Reading a minibinder interface, mutation by mutation

The target is an ABM domain-containing protein from Rotaria, possibly a single domain of it: MTESDIHYIVDIYIKLESVEKVRAMLLKIVQDSRNQDGCMEYELFENLNDQSNFMFIETWGNEAAFENHSQSDHIQQASLDINSYLAKATDIKRYKYLKIPSKQLNTRNKSRFCTLF

The starting design is an 83-residue minibinder: DVEKLIPQFAEYLAAQFEQEFADEFLAIMRNAGRMSPEEGDRAIEKLAEKLLEYPGGPSEESVLFIKRQISWLLRKYPELLAQ

Computed backbone of the complex, before any changes:
């Protein structure tokens, strides 16, 4: 993970009656997106406290890679197909990874999950 | 289902924000053949600026994505209709 890496959190809220159908559509997005140039991570999560909420966590090597991804036909088609199932508007936020000063960090001995908590 | 993309996106904008945004989007699409690329970009930007200022509205990144959706529709819709 480098300073040039850009992290996106995409929260999607689906009408409860459509969750099963849309989950399959979202998983296909993950599958189709992981091989795009500059994609470093592309993961989908369910909110354990809100069954309507799914979250993508994406890491791209630079902003241009994300822009190319977001403008790609498969993302645009999928987003338009999903719109009628949304309970509320999709929320997209971008983040910069904040490194712990290197002397205080022991990343070699921990999984990424452990590193983040 | 190409013919449904435009009205479905308008319904999304109205439901999630306000009818004004849906009306502006529909105007952009109705005038697509009569606008230069620059005029189209300005119209999309104008709508995006209003969305960004809408209370409780989408984040800046979400507004950028909406701009890309409209731009994609402008570019692809004529091709999809020609099928």
């Amino acid at each position: 993970m480098t300073e040039s890496d850009i992290h996106y959190i995409v929260d999607i809220y689906i009408k409860l009656e459509s969750v099963e159908k849309v989950r399959a559509m979202l998983l296909k997005i993950v599958q189709d997106s992981r091989n795009q140039d500059g994609c470093m991570e592309y993961e989908l999560f369910e909110n354990l406290n809100d069954q309507s909420n799914f979250m993508f966590i994406e890491t791209w090597g630079n902003e241009a890679a994300f822009e190319n991804h977001s403008q790609s036909d498969h993302i645009q088609q999928a987003s338009l197909d999903i719109n009628s199932y949304l309970a509320k508007a999709t929320d997209i936020k971008r983040y910069k990874y904040l490194k712990i000063p290197s002397k205080q960090l022991n990343t070699r001995n921990k999984s990424r999950f452990c590193t983040l908590f | 289902d190409v013919e449904k993309l435009i009205p479905q996106f308008a319904e999304y904008l109205a439901a999630q924000f306000e009818q004004e945004f849906a009306d502006e989007f529909l105007a952009i699409m109705r005038n697509a053949g009569r606008m230069s690329p620059e005029e189209g970009d300005r119209a999309i930007e104008k709508l995006a600026e209003k969305l960004l200022e809408y209370p409780g509205g989408p984040s800046e990144e979400s507004v950028l994505f909406i701009k890309r959706q409209i731009s994609w529709l402008l570019r692809k819709y004529p091709e999809l209709l020609a099928q």

The site includes a helical stretch of the target from Phe66 to Asn83, a loop from Leu86 to Thr90, and a strand from Asp91 to Arg94. The binder meets it mainly with helices 1 and 4. Every structure and binding outcome here comes from computation, and none from experiment. Each round mutates the baseline, the best binder so far.

We begin with Tyr12His in helix 1, where the tyrosine rests against target Asn83 and Leu86. Is predicted binding stronger or weaker?

Prediction: Neither; about equal. Histidine keeps Asn83 and lets go of Leu86, suggesting that this contact matters little by itself. The baseline keeps Tyr12.

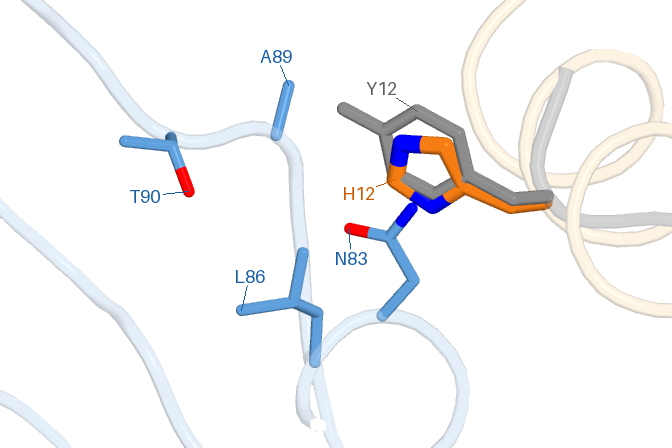
Tyr12His near target Asn83 and Leu86, with the old side chain gray, the new one orange and target residues blue. Dashes in these pictures mark polar contacts in a single prediction; the discussion ignores those that don't recur across predictions.

Next is Phe9Val + Ser62Met + Arg68Gln. Phe9 lies against target Leu80, and Ser62 hydrogen-bonds to the backbone of target Thr90 and Ile92. Arg68 forms a salt bridge with target Glu67 and contacts Ser70 and Gln71. Do you expect a better, worse or equivalent binder?

Prediction: A worse binder. Valine only grazes Leu80, methionine replaces the hydrogen bonds with packing, and glutamine loses the salt bridge. Binder Phe65 gains contact with target Gln76, but any of those losses could outweigh that. We leave the set behind.

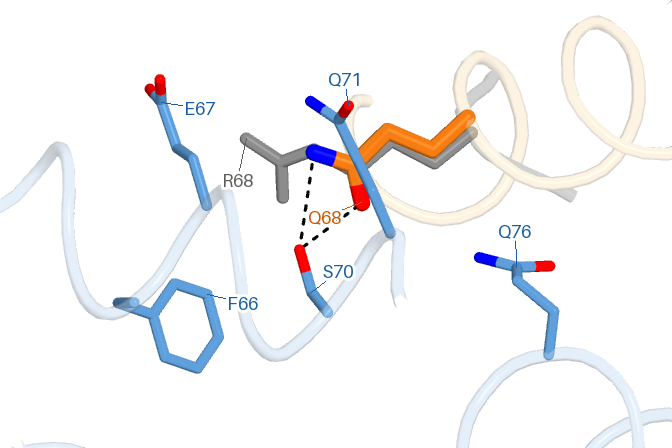
Arg68Gln beside target Glu67, Ser70 and Gln71.

Trp72, in helix 4, hydrogen-bonds to target Asp73 and lies across Gln76 and Leu80. What is the computed verdict on Trp72Leu?

Prediction: Strongly unfavorable, with much weaker binding. The complex has no reliable modelled arrangement, so we cannot read new contacts. Leucine lacks both the broad ring and its NH donor, which probably suit this partly greasy, partly polar surface. Trp72 stays.

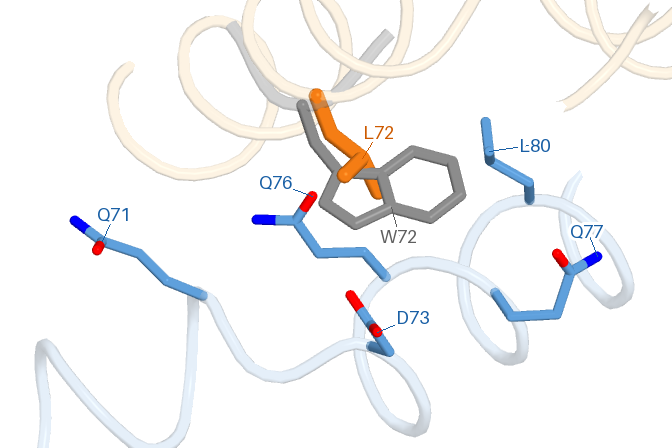
Trp72Leu near target Asp73, Gln76 and Leu80.

Glu61, also in helix 4, touches target Ile92 and Arg94, forming a salt bridge with the latter. Is Glu61Ala expected to enhance or reduce affinity?

Prediction: Expected to reduce it. Alanine still touches both residues, and binder Tyr12 picks up target Ala89, but the salt bridge disappears. An acidic group beside Arg94 seems useful, and we keep Glu61.

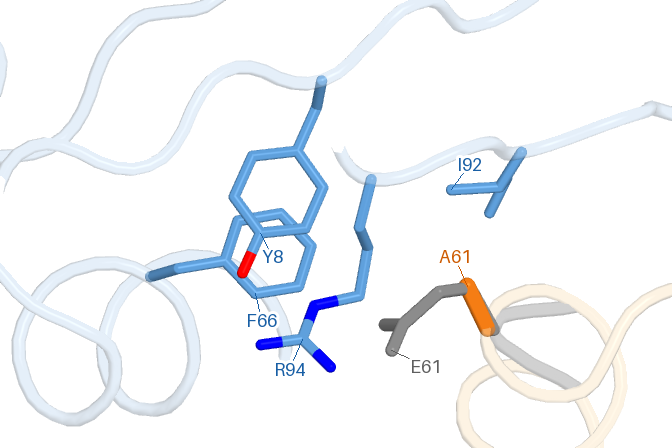
Glu61Ala facing target Ile92 and Arg94.

Ser59, in the loop before helix 4, hydrogen-bonds to the backbone of target Ile92. If Ser59Asn is the only change, does predicted binding stay the same?

Prediction: No, it increases. Asparagine keeps that bond and adds one to target Asp91. Elsewhere, binder Tyr12 gains target Ala89, while binder Ser62 loses its bond to target Thr90. The longer amide may fit the strand's polar groups better. Ser59Asn joins the baseline.

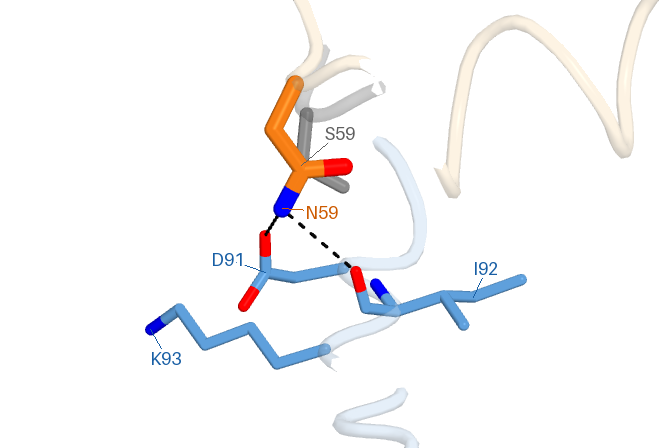
Ser59Asn alongside target Asp91, Ile92 and Lys93.

Now take Leu5Thr + Phe9Met + Gln69Trp. All three original residues touch target Leu80, and Gln69 also hydrogen-bonds to target Ser79. Does the modelled variant lose or gain affinity?

Prediction: It loses a great deal, and no dependable docking emerges. Altering so much of the cover around Leu80 may spoil the fit, as may putting a bulky ring in place of glutamine. We cannot separate these causes, and the baseline stands.

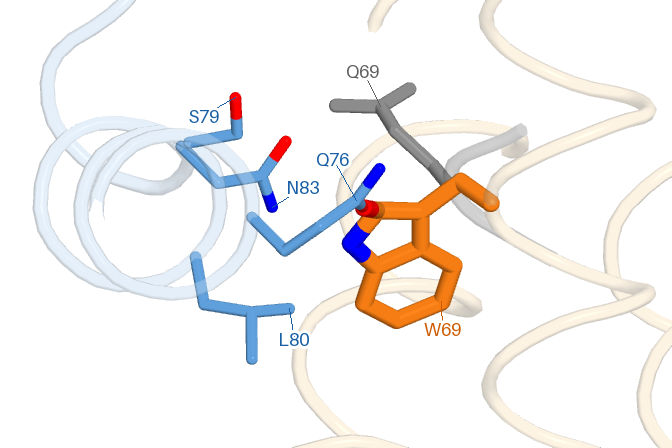
Gln69Trp near target Gln76, Ser79 and Leu80.

Consider Glu61Tyr + Ser62Asn + Phe65Lys. Glu61 pairs with target Arg94, Ser62 bonds to the backbone of target Ile92, and Phe65 nestles against target Ile75, Ser79 and Ile92. Stronger or weaker predicted binding?

Prediction: Much weaker. Tyrosine keeps Ile92 but loses Arg94, while asparagine and lysine both bond to target Thr90 instead of their former partners. Helix 1 also sheds contacts with the target loop. Putting a charge where a ring covered isoleucines is plausibly costly, although the mutations are not tested apart. None is kept.

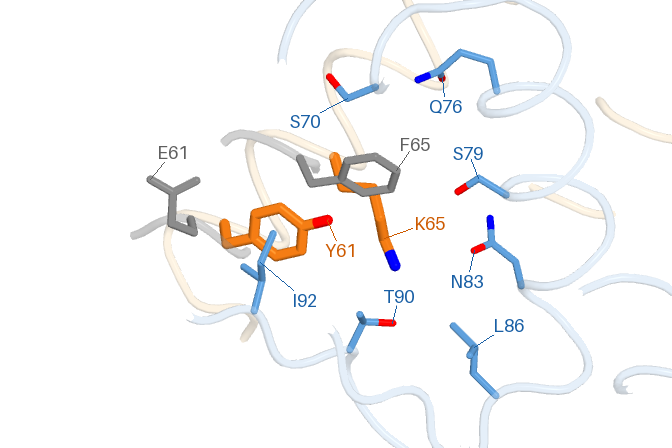
Phe65Lys and Glu61Tyr, with target residues including Ser79, Thr90 and Ile92.

In the current baseline, Arg68 of helix 4 hydrogen-bonds to target Ser70 and touches Gln71, without its earlier bridge to Glu67. Should Arg68Lys give a better, worse or equivalent binder?

Prediction: A better binder. Lysine preserves those contacts and restores the Glu67 salt bridge, while binder Gln69 gains a backbone hydrogen bond with target Gln76. The charge is unchanged, so the smaller amino group probably just sits more comfortably. We carry Arg68Lys forward.

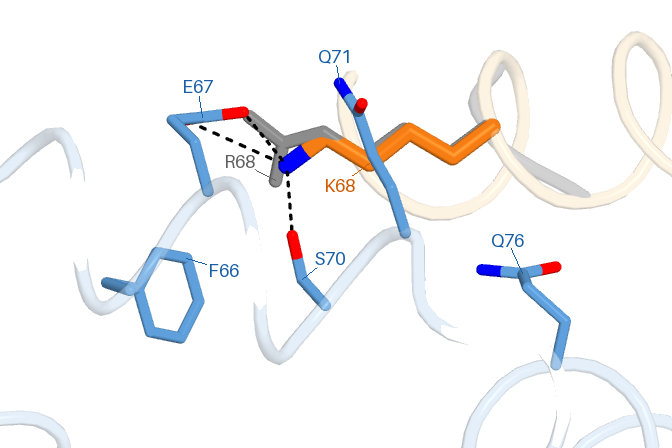
Arg68Lys beside target Glu67, Ser70 and Gln71.

Leu5 touches target Leu80, whereas Arg30 in helix 2 and Gly33 in the following loop have no lasting target partners. What is the computed verdict on Leu5Lys + Arg30Ala + Gly33Ala?

Prediction: Indifferent, with no real change. Lysine still touches Leu80 and adds a salt bridge to target Asp81, and neither alanine engages the target. The baseline is unchanged.

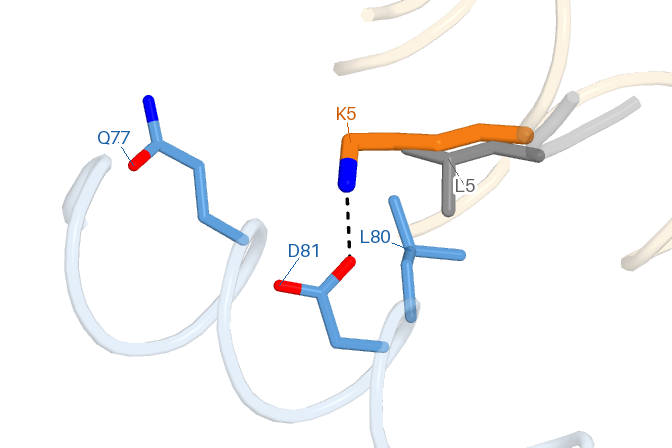
Leu5Lys near target Gln77, Leu80 and Asp81.

Now take Leu5Lys alone, again replacing the leucine that meets target Leu80. Is it expected to enhance or reduce affinity?

Prediction: Expected to do neither. The same packing and Asp81 bridge appear, so the alanines were apparently hiding no benefit. Lysine's carbon chain can stand in for leucine, and the ion pair may barely repay the cost of displacing water. Leu5 remains.

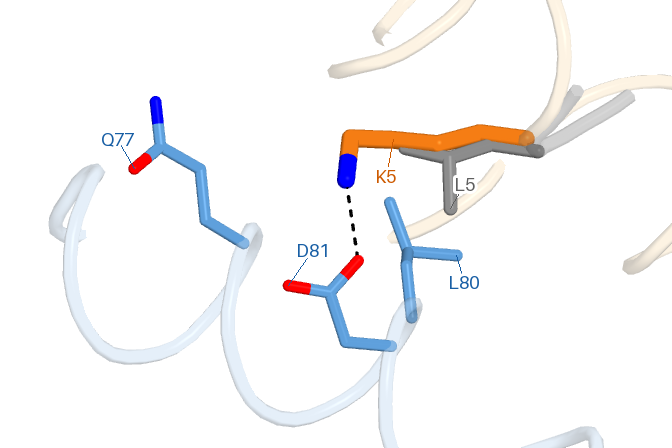
Leu5Lys on its own, with target Leu80 and Asp81.

Leu52, in helix 3, makes no persistent contact with the target. With Leu52His as the only difference, does predicted binding stay the same?

Prediction: Yes, about the same. Histidine finds no partner either, which likely explains why the added polarity goes unnoticed. We retain leucine.

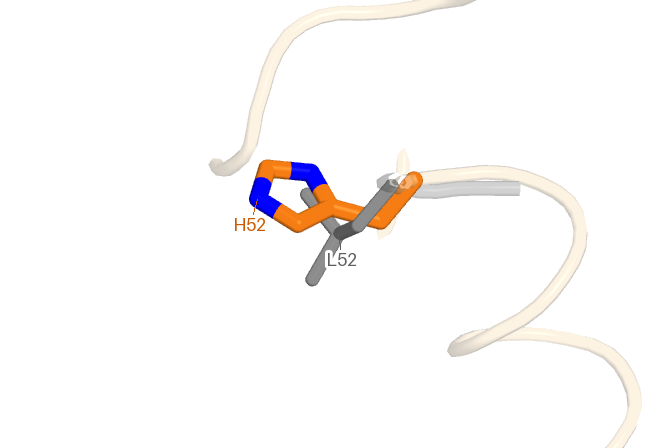
Leu52His, with no target residue close enough to draw.

Its neighbor Leu51 also lies off the interface. Does Leu51Ile lose or gain modelled affinity?

Prediction: Neither gain nor loss. Isoleucine is similarly sized and hydrophobic, and it too stays clear of the target. The baseline holds.

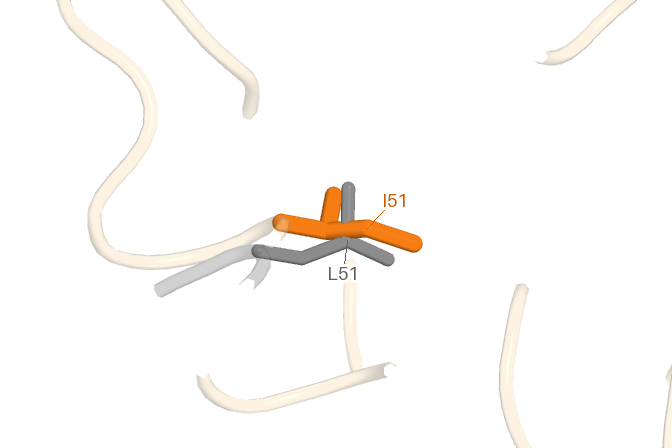
Leu51Ile, with no target residue in drawing range.

Next comes Asp1Ser + Ala15Lys + Pro78Thr, at the N-terminus, in helix 1 and in helix 4. None of the original residues steadily touches the target. Is predicted binding stronger or weaker?

Prediction: Stronger. Serine and threonine find no target partners, and binder Lys15 lands near the target's own Lys15, normally a repulsive pairing. Binder Arg75, however, gains a salt bridge with target Asp73. Removing proline might relax helix 4, but the direct contacts do not explain the gain, and no single mutation can take credit. All three enter the baseline.

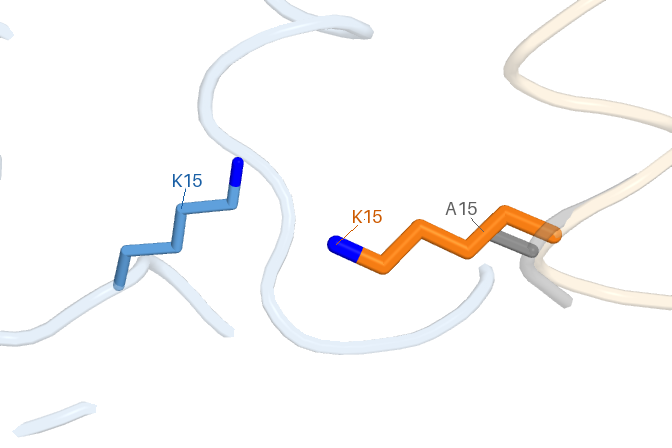
Ala15Lys on the binder, near target Lys15.

Consider Phe9Val + Gln16Glu + Leu73Gln. Phe9 and Leu73 touch target Leu80, while Gln16 lies against target Lys88 and Ala89 and bonds to the Ala89 backbone. Do you expect a better, worse or equivalent binder?

Prediction: A far worse binder, with no trustworthy placement on the target. Leu80 presumably loses hydrophobic cover, and glutamate cannot donate a side-chain hydrogen bond as glutamine can. Either could contribute. We discard the set.

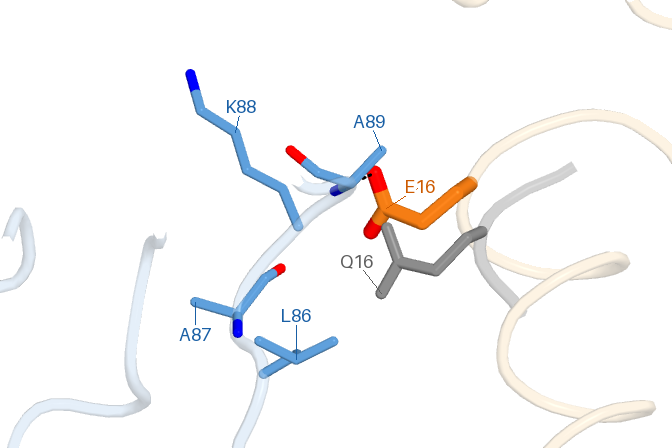
Gln16Glu beside the target loop from Leu86 to Ala89.

Tyr54 sits in a binder loop without a regular target partner. What is the computed verdict on Tyr54Asp?

Prediction: Indifferent. Aspartate is also out of contact, probably why so different a side chain changes so little. Tyr54 stays.

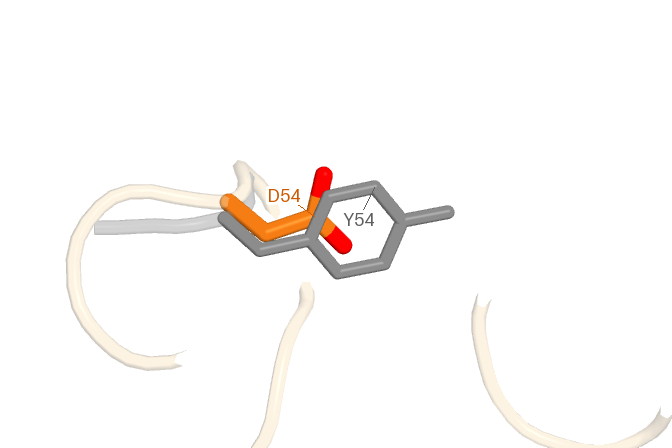
Tyr54Asp, with no target residue near enough to show.

Now take Gln16Glu + Ser62Asn + Trp72Phe. Gln16 and Ser62 bond to the target backbone at Ala89 and Ile92, respectively. Trp72 bonds to target Asp73 and covers Gln76, Gln77 and Leu80. Is the set expected to enhance or reduce affinity?

Prediction: Expected to reduce it sharply. Glutamate loses the Ala89 bond and merely brushes the loop, and binder Phe17 slips off Ala89 too. Phenylalanine keeps much of the packing but loses Gln77 and the Asp73 bond. Asparagine bonds to both Thr90 and Ile92, so the other two mutations are likelier, though unproven, causes. The baseline stands.

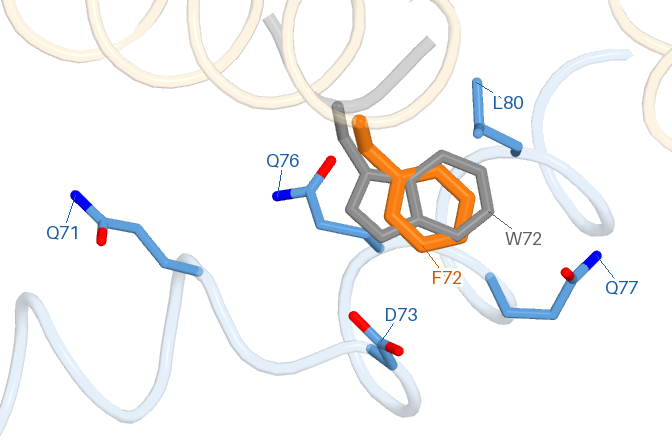
Trp72Phe near target Asp73, Gln76, Gln77 and Leu80.

Phe9 and Leu73 meet target Leu80, and Phe17 rests on target Ala89. With Phe9Ala + Phe17Tyr + Leu73Phe, does predicted binding stay the same?

Prediction: No, it falls steeply, and the binder cannot be placed with confidence. A larger residue at 73 apparently fails to make up for a smaller one at 9, though the new hydroxyl at 17 could also interfere. None is adopted.

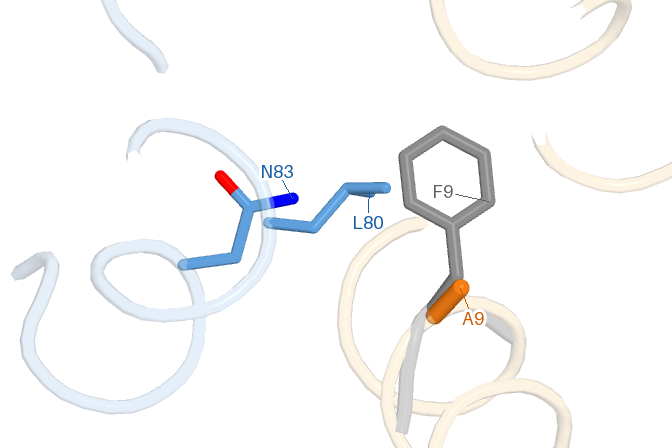
Phe9Ala near target Leu80 and Asn83, with the variant overlaid on the baseline's pose.

Glu61 now touches target Tyr8, Ile92 and Arg94, without a salt bridge. Does Glu61Asp lose or gain modelled affinity?

Prediction: Neither gain nor loss. Aspartate keeps Ile92, gives up Tyr8, and forms both a salt bridge and a backbone hydrogen bond with Arg94. These changes may cancel. Since alanine fared worse, an acid seems to suit the position at either length. We keep Glu61.

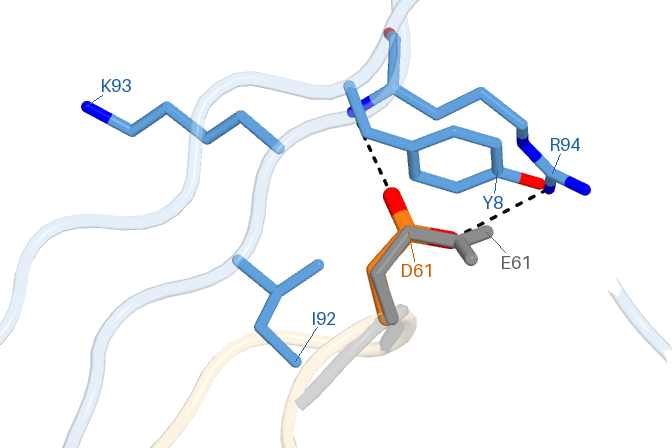
Glu61Asp near target Tyr8, Ile92 and Arg94.

The best design carries Asp1Ser + Ala15Lys + Ser59Asn + Arg68Lys + Pro78Thr. It is predicted to bind far better than the start, with a confidently modelled interface.

Its sequence is: SVEKLIPQFAEYLAKQFEQEFADEFLAIMRNAGRMSPEEGDRAIEKLAEKLLEYPGGPNEESVLFIKKQISWLLRKYTELLAQ

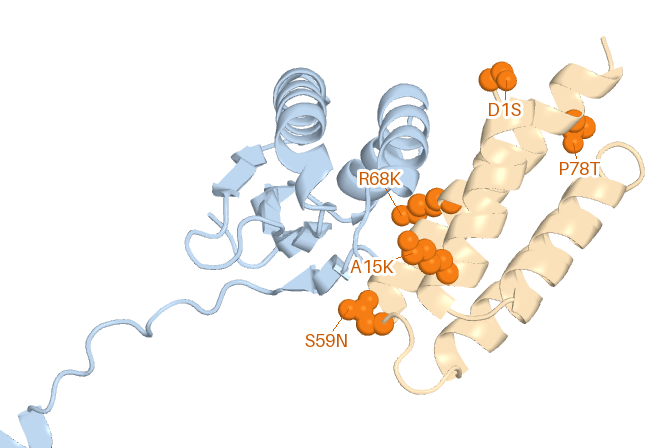
The final complex, with the target pale blue, the binder pale orange and side chains that differ from the start as orange spheres.

What, then, does this target want? The predictions favor Trp72 spanning target Asp73 to Leu80, with hydrophobic Phe9 and Leu73 around Leu80 and Phe65 against target Ile75 and Ile92. They favor binder Gln16 at the target's Ala89 backbone and binder Gln69 at target Ser79. Of these binder positions, only 72 is tested alone.

Along the target strand, the models prefer an acid at binder position 61 and asparagine at 59, which holds the Ile92 backbone, although its Asp91 bond is absent from the final complex. On the target's helical side, they favor binder Lys68 by Glu67, and binder Arg75 and Lys76 both pair with Asp73.

The predictions argue against leucine at 72, alanine at 61, and combinations that shrink Phe9, put a charge at 16 or 65, or add bulk at 69. The substitutions tried at 5, 12, 51, 52 and 54 make little difference on their own, and an extra salt bridge does not guarantee stronger predicted binding.